Designing a nanobody against a plasmid stabilization protein

The target is a plasmid stabilization protein, or possibly one domain of it, from an unclassified Candidatus Omnitrophota bacterium. The site is a mostly helical surface where hydrophobic and charged side chains lie close together, and the binder is a 123-residue nanobody.

Target sequence: MIQFLYKAKFKKLFLELSDQEKELVILADEEIRDYYVTGKASYGLRIKRLYSDKVEGEVFEARVSSSLRILWTKQKNEIIFALLGTHNDLQRFLKNL

Starting binder: QVQLVESGGGLAQAGGSLRLSCAASGRTSDTKVMAWFRQPPGKEREFVAAGLFSIGITYYADSVKGRFTISRDNAKNTVYLQMNSLKPEDTAVYYCAAMRKVMSTRPEDADYWGQGTQVTVSS

Predicted starting complex, target first:
């Protein structure tokens, strides 16, 4: 029913992370996927909707660590993990769409 | 408790192909990485390939990159190692492993092991 997809850029950014950051991303990703199954998210994720005129559907971010965020889009039953980066990286990404 | 059972080993000629299978049973939710290691005759166990399949990331030892492919059958909880362009130096006992630690290539980081399957590549 719900499909979770990962963009190539997300995978590339993931591979560039430290081992500790990789583990934190996996935990955050699992919590986000779990949220779409259960409807309940931990406070630590701090899921936040972002607005963009250039994206069909909804754009979200969640906290992975103090300096690292995960960005995904949602359209119907499709969740696409698109970016990893700092708050500023995500703002730049959305601005340059 | 995770149990891993390898199969598909055997004899191959150089340049040939084999496909190894690793059937996993038990509680696998805590071990996110499935990997293949091998132990050549008289050598220590060495990394071959691994997959973090939830995110679709795979990684390989340089010696097998481009020749071996790790994959997973989502329906059967089974991991495969497709081995193409086999060389005599690929001769080893191949072990399936399950690991919690991501991106690791160290045998010490494996949480569970299979019993191994012999692959022999003749020159």
């Amino acid at each position: 029913m719900i499909q979770f997809l990962y963009k190539a850029k997300f995978k590339k950014l993931f591979l560039e992370l430290s081992d500790q950051e990789k583990e934190l991303v996996i935990l955050a990703d699992e919590e986000i996927r779990d949220y779409y199954v259960t409807g309940k998210a931990s406070y630590g994720l701090r899921i936040k909707r972002l607005y963009s005129d250039k994206v069909e559907g909804e754009v979200f971010e969640a906290r992975v660590s103090s300096s690292l965020r995960i960005l995904w889009t949602k359209q119907k039953n499709e969740i696409i993990f698109a970016l990893l980066g700092t708050h500023n990286d995500l703002q730049r990404f959305l601005k340059n769409l | 408790q995770v149990q891993l059972v390898e199969s598909g080993g055997g004899l191959a000629q150089a340049g040939g192909s084999l496909r190894l299978s690793c059937a996993a049973s038990g509680r696998t939710s805590d071990t996110k990485v499935m990997a293949w290691f091998r132990q050549p005759p008289g050598k220590e166990r060495e990394f071959v390939a691994a997959g973090l399949f939830s995110i679709g990331i795979t990684y390989y030892a340089d010696s097998v990159k481009g020749r071996f492919t790790i994959s997973r059958d989502n329906a059967k909880n089974t991991v495969y190692l497709q081995m193409n362009s086999l060389k005599p130096e690929d001769t080893a006992v191949y072990y399936c492993a399950a690991m919690r630690k991501v991106m690791s290539t160290r045998p010490e980081d494996a949480d569970y092991w299979g019993q191994g399957t012999q692959v022999t590549v003749s020159s």

Numbering runs sequentially along each chain, without an antibody numbering scheme. All structures and outcomes here come from computational prediction, and none is measured.

The target's helices contribute F10, K11, F14, L15, K22, E23, I26, L27, D29, E30 and R33 to the site, and a strand adds Y6. In the starting binder, K32 of CDR1 forms a salt bridge with target E30. In CDR2, L52 lies against target F14 and I26, I55 against Y6, and I57 against F14 and L15. In CDR3, V102 meets target I26, and M103 meets L15 and K22. Every swap below is made in the binder, starting from the running best.

Trial 1. D30→G + K32→R is predicted to enhance affinity. Binder position 30 has no steady contact with the target as either aspartate or glycine. At position 32, arginine keeps the salt bridge to target E30 and adds packing against I26. Its longer side chain and flat guanidinium group plausibly let it cover a hydrophobic neighbour while pairing with the acid. Since the swaps come together, neither can take the credit alone, and both are carried forward.

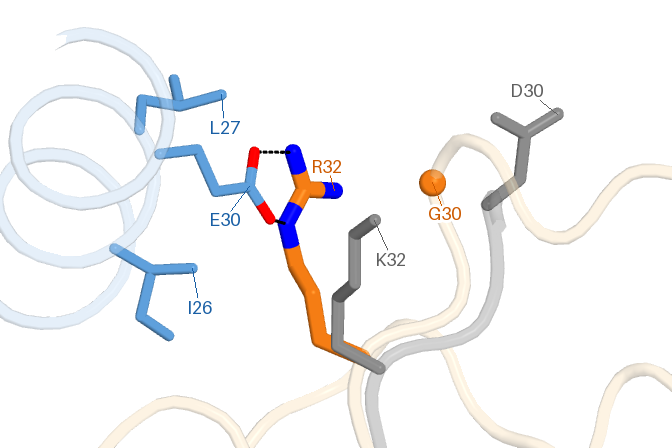
D30→G + K32→R near target I26, L27 and E30, with old side chains in gray, new ones in orange and target residues in blue. The close-ups each come from a single predicted structure, whose polar contacts are dashed; a bond that most other predictions lack is treated as absent in the text.

Trial 2. Under R100→L, predicted affinity moves sharply downward. R100 lies in CDR3 and makes no steady contact with the target, yet the leucine variant cannot be placed on the target with confidence. The contacts do not explain this. The arginine may help to hold the loop in shape.

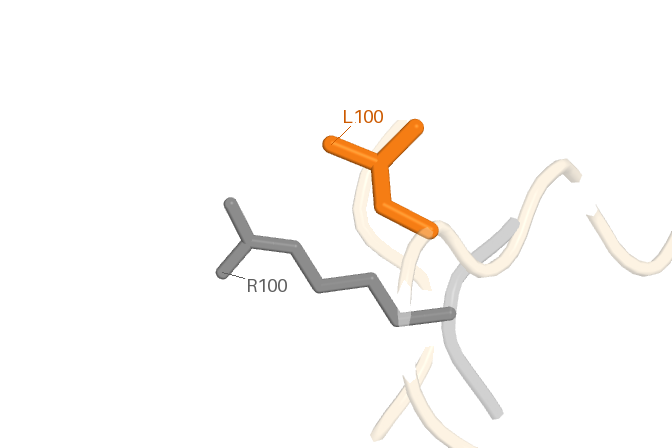
R100→L, with no target residue close enough to be drawn.

Trial 3. With R100→E, the design likely ranks below the running best as a binder. The swap reverses the charge at the same position and again leaves no reliable binding arrangement. The loss is smaller than with leucine, so charge alone is an unlikely explanation. R100 stays, and its role appears to be indirect.

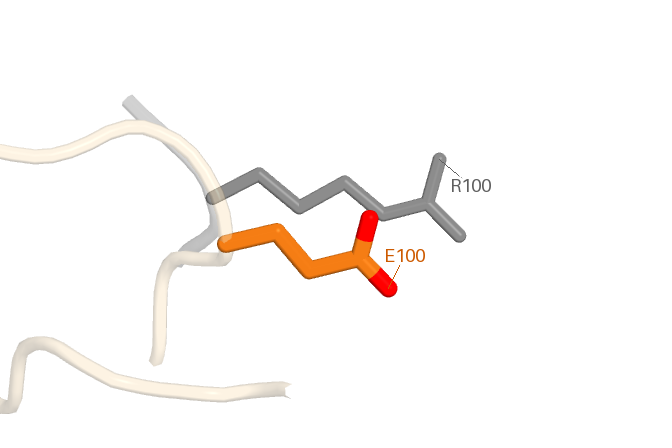
R100→E, with no target residue within drawing range.

Trial 4. T31→I counts as affinity-enhancing in the prediction. Neither threonine nor isoleucine at this CDR1 position touches the target steadily. The new contact appears in CDR3, where binder V102 now packs against target E23. One reading is that the larger, nonpolar side chain adjusts how the loops sit together. I31 joins the running best.

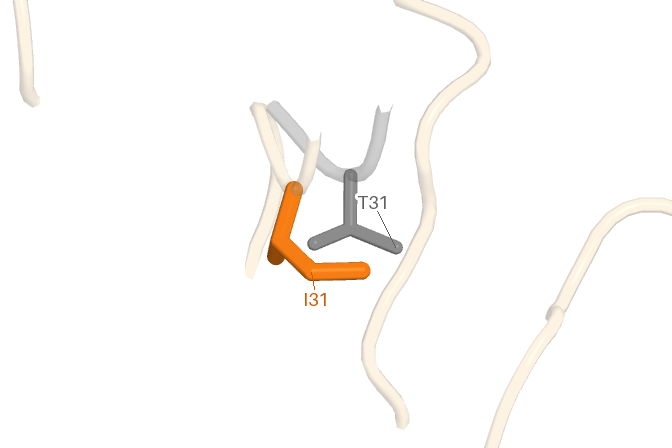
T31→I, with no target residue near enough to be shown.

Trial 5. Under I57→M, modelled affinity falls steeply. Binder I57 rests on target F14 and L15, and with methionine the complex has no dependable pose. Both side chains are hydrophobic, but isoleucine is branched and fairly rigid, whereas methionine is long and flexible. This patch seems to select for shape as well as hydrophobicity, and I57 is kept.

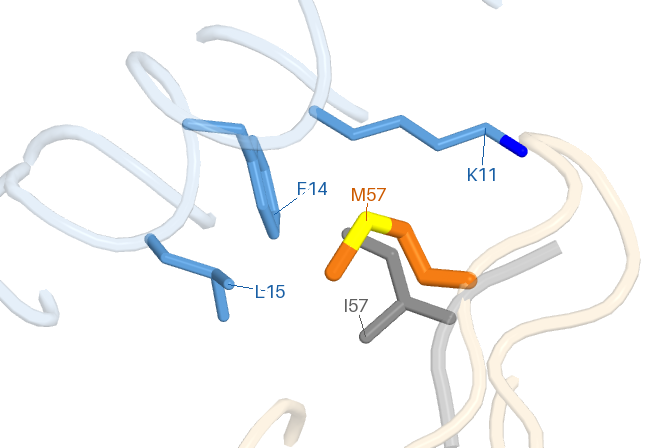
I57→M beside target K11, F14 and L15.

Trial 6. With V102→H, the design likely binds far more weakly than the running best. Binder V102 sits among target K22, E23 and I26, where a small nonpolar group can meet both the isoleucine and the carbon stems of the charged residues. Histidine brings a larger, polar ring, and the placement of the binder becomes uncertain. Either size or polarity could be responsible.

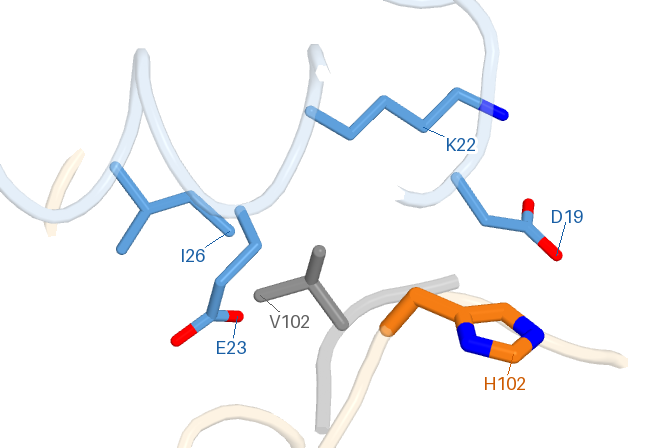
V102→H with target D19, K22, E23 and I26.

Trial 7. R32→Q + S54→G is predicted to be strongly affinity-reducing. In the running best, binder R32 forms salt bridges with both E23 and E30 of the target and lies against I26, while S54 only grazes Y6 and R33. No trustworthy pose emerges for the variant. Glutamine cannot form salt bridges, and glycine may loosen CDR2, but this trial cannot separate the two effects.

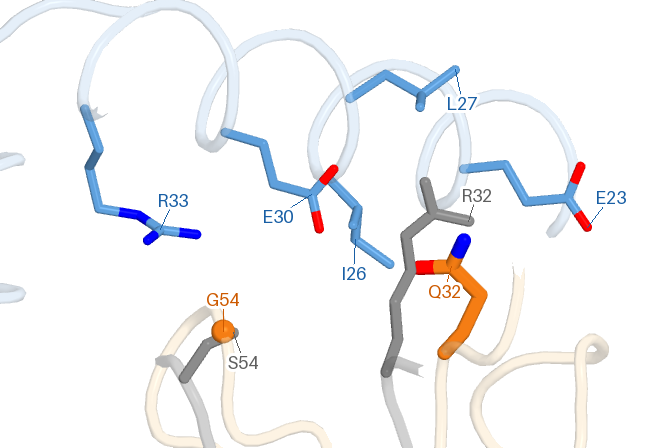
R32→Q + S54→G with target E23, I26, L27, E30 and R33.

Trial 8. Under R32→I, computed affinity drops a long way. Isoleucine makes no steady target contact, so both salt bridges and the arginine's packing on I26 disappear. The binder also shifts: its I31 comes to rest on target I26, while its I55 leaves I26 and its V102 leaves E23. This single swap suggests that a long, positively charged side chain at position 32 helps to orient the whole binder. R32 stays.

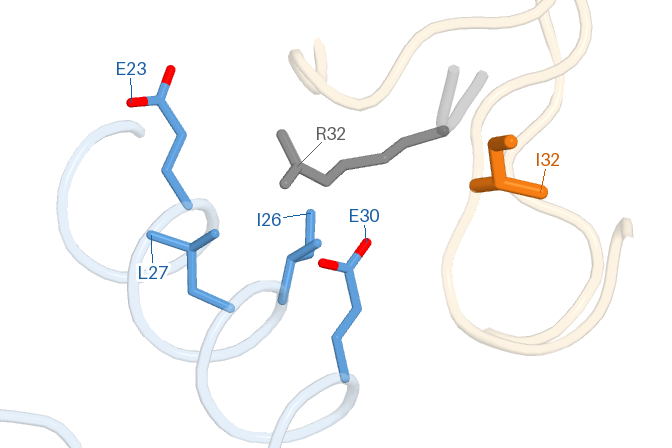
R32→I with target E23, I26, L27 and E30.

Trial 9. With I55→Q, the design likely ranks far below the running best. Binder I55 fits against target Y6, F14 and I26, a cluster of two aromatic rings and an aliphatic side chain. The glutamine variant finds no convincing pose. Burying an amide here would probably cost it its hydrogen bonds to water and offer little in return.

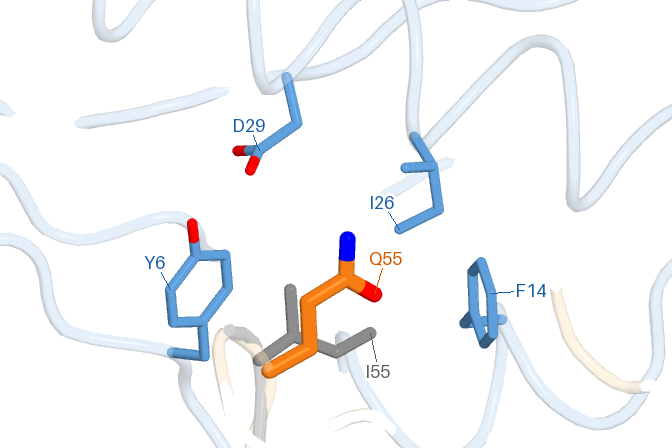
I55→Q, with the variant laid onto the earlier design's pose, near target Y6, F14, I26 and D29.

Trial 10. V102→I comes out as roughly affinity-neutral in the prediction. Valine touches target K22, E23 and I26, whereas isoleucine keeps only the contact with K22. The position seems to tolerate a second nonpolar, β-branched residue, though the extra carbon brings no evident benefit. The running best keeps valine.

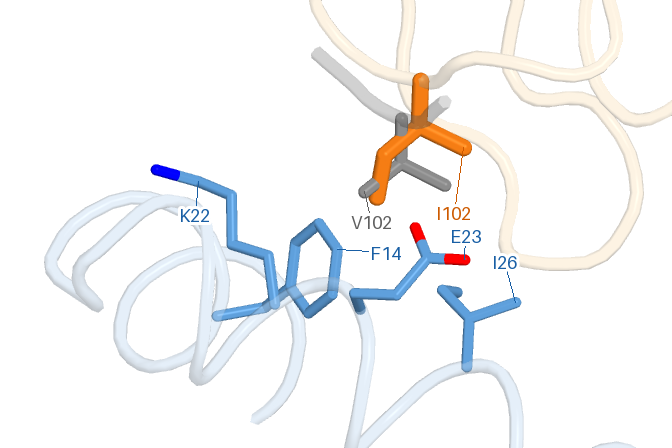
V102→I among target F14, K22, E23 and I26.

Trial 11. Under V102→N, expected affinity moves far downward. Asparagine is close to valine in size, yet the fit against target K22, E23 and I26 gives way to an uncertain pose. Taken with histidine and isoleucine, this suggests that bulk is not the main difficulty, and that the position needs nonpolar character, perhaps with β-branching.

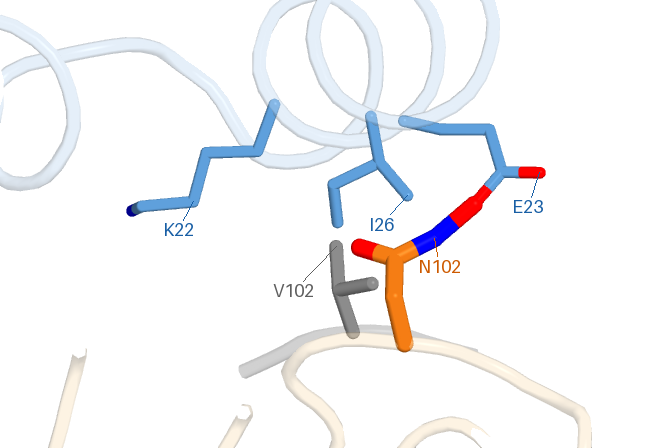
V102→N next to target K22, E23 and I26.

Trial 12. With I57→W, the design is expected to be a much poorer binder than the running best. Tryptophan offers more hydrophobic surface than the isoleucine that covers target F14 and L15, but no reliable complex is obtained. Its broad ring system may not fit the space. As with methionine, the likely lesson is that a compact, branched shape suits this patch.

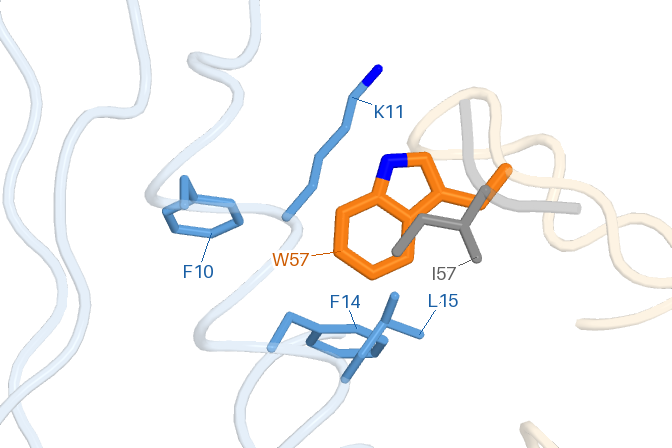
I57→W with target F10, K11, F14 and L15.

Trial 13. G56→S + V102→D is computed to be strongly affinity-reducing. Binder G56 only brushes target K11, while V102 has its contacts with K22, E23 and I26. After the swaps, the binder has no well-defined position. Aspartate could in principle pair with K22, but it also brings a negative charge near E23 and removes nonpolar surface. Serine may separately strain the CDR2 backbone, so the loss cannot be assigned to one swap.

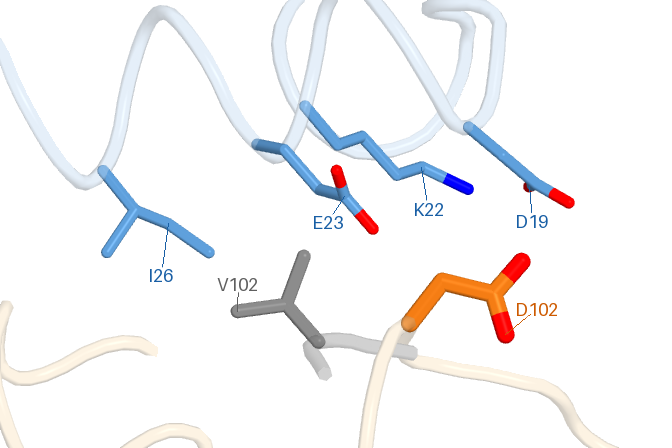
V102→D with target D19, K22, E23 and I26.

Trial 14. Under M103→L, predicted affinity moves downward. In the running best, binder M103 lies along target K22. Leucine keeps that contact and adds one with F14, so the contacts do not account for the loss. Methionine's flexible chain may simply settle more comfortably here, and it is retained. An added contact need not make a better design.

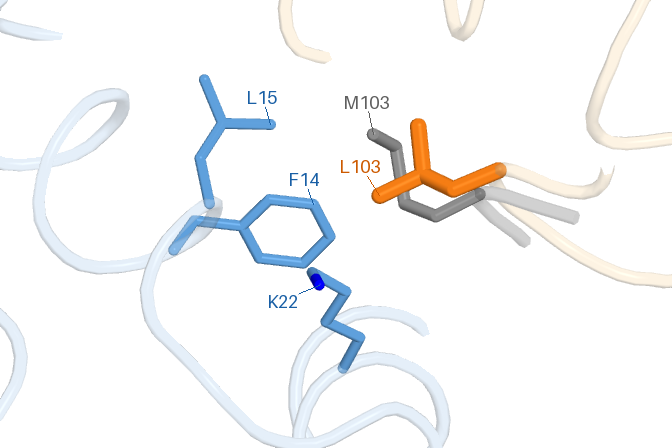
M103→L beside target F14, L15 and K22.

Trial 15. With K101→G + V102→E, the design likely falls well below the running best as a binder. Binder K101 makes only glancing contact with target E23, and V102 packs against K22, E23 and I26. The pair trades a positive charge for a negative one near that acid and may make CDR3 more flexible. No credible pose results. This agrees with the other polar replacements at position 102, although the glycine may share the blame.

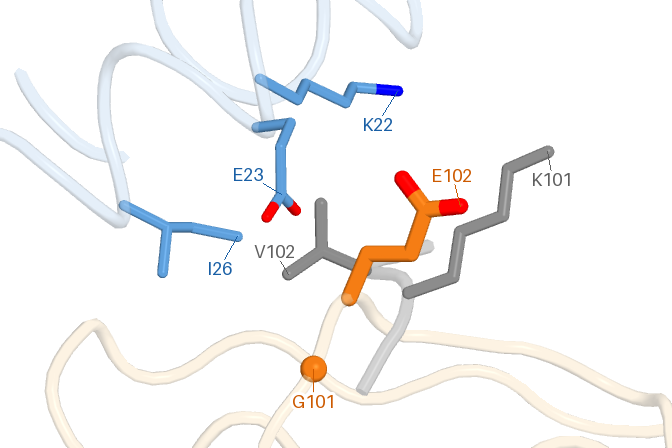
K101→G + V102→E near target K22, E23 and I26.

Trial 16. R32→Y + L52→F is predicted to reduce affinity greatly. Binder R32 pairs with target E23 and E30, L52 covers F14, and both touch I26. With two aromatic rings in their place, the binding arrangement is unresolved. Tyrosine lacks the charge for salt bridges, and phenylalanine may crowd the hydrophobic patch, but the effect of F52 alone remains unknown.

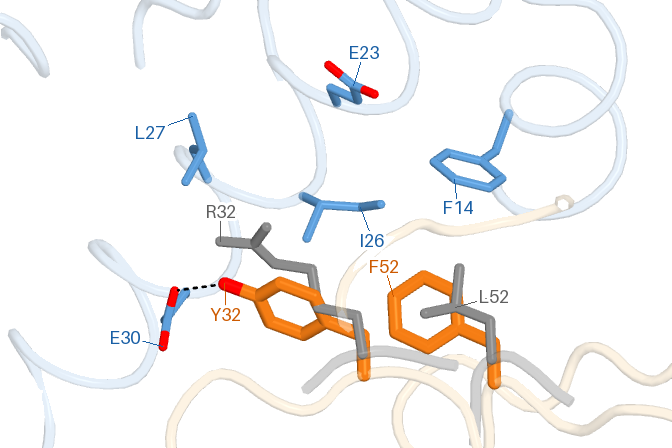
R32→Y + L52→F with target F14, E23, I26, L27 and E30.

Trial 17. Under V33→T, predicted affinity moves sharply upward. The swap replaces a methyl group with a hydroxyl while keeping nearly the same shape. Neither residue at this CDR1 position contacts the target steadily, so direct contacts do not explain the gain. The hydroxyl might steady the neighbouring loops through a hydrogen bond within the binder. T33 is carried forward.

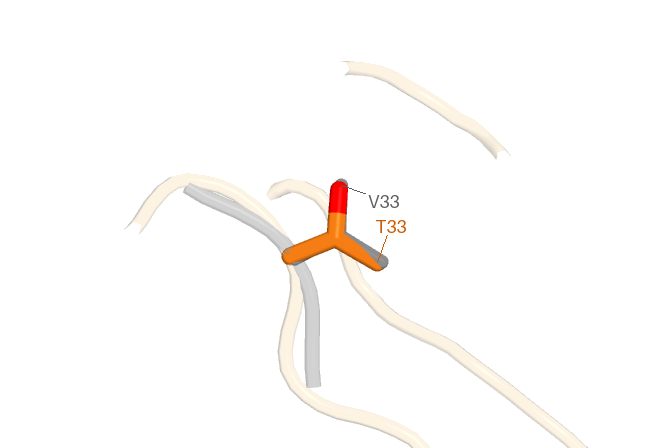
V33→T, with no target residue close enough to appear.

The best design overall carries D30→G + T31→I + K32→R + V33→T, all in CDR1, and is predicted to bind far better than the starting nanobody.

Final binder: QVQLVESGGGLAQAGGSLRLSCAASGRTSGIRTMAWFRQPPGKEREFVAAGLFSIGITYYADSVKGRFTISRDNAKNTVYLQMNSLKPEDTAVYYCAAMRKVMSTRPEDADYWGQGTQVTVSS

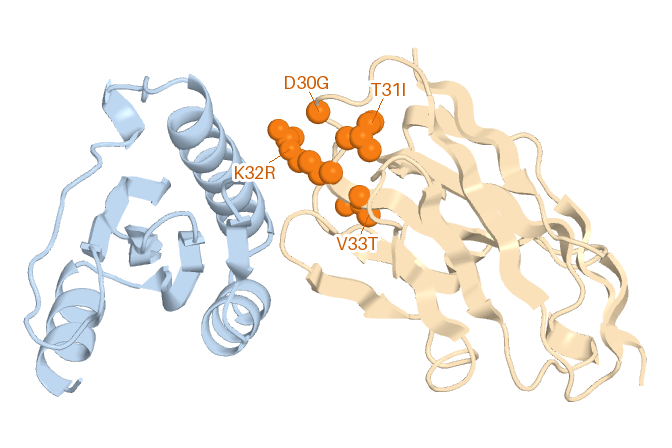
The whole final complex, with the target in pale blue, the binder in pale orange and the side chains that differ from the start as orange spheres.

The final interface is modelled with confidence. Binder R32 pairs with target E30 and lies against I26. Binder L52, I55 and I57 all meet target F14, with L52 also reaching I26, I55 reaching Y6 and I26, and I57 reaching K11 and L15. Binder V102 packs against target E23 and I26, and M103 against F14, L15 and K22. Two backbone hydrogen bonds complete the interface, from binder G56 to target K11 and from binder V102 to target E23.

For this target, the predictions favor a binder that covers the hydrophobic patch around F14 and I26 with aliphatic side chains and reaches E30 with a long positive one. In this nanobody, that means arginine at 32, isoleucine at 55 and 57, valine or isoleucine at 102, and methionine at 103, with leucine at 52 supported only by a paired swap. Away from direct contact, they favor isoleucine at 31, threonine at 33 and arginine at 100. They disfavor removing the charge at 32, placing polar side chains at 55 or 102, and putting a longer or bulkier hydrophobic residue at 57.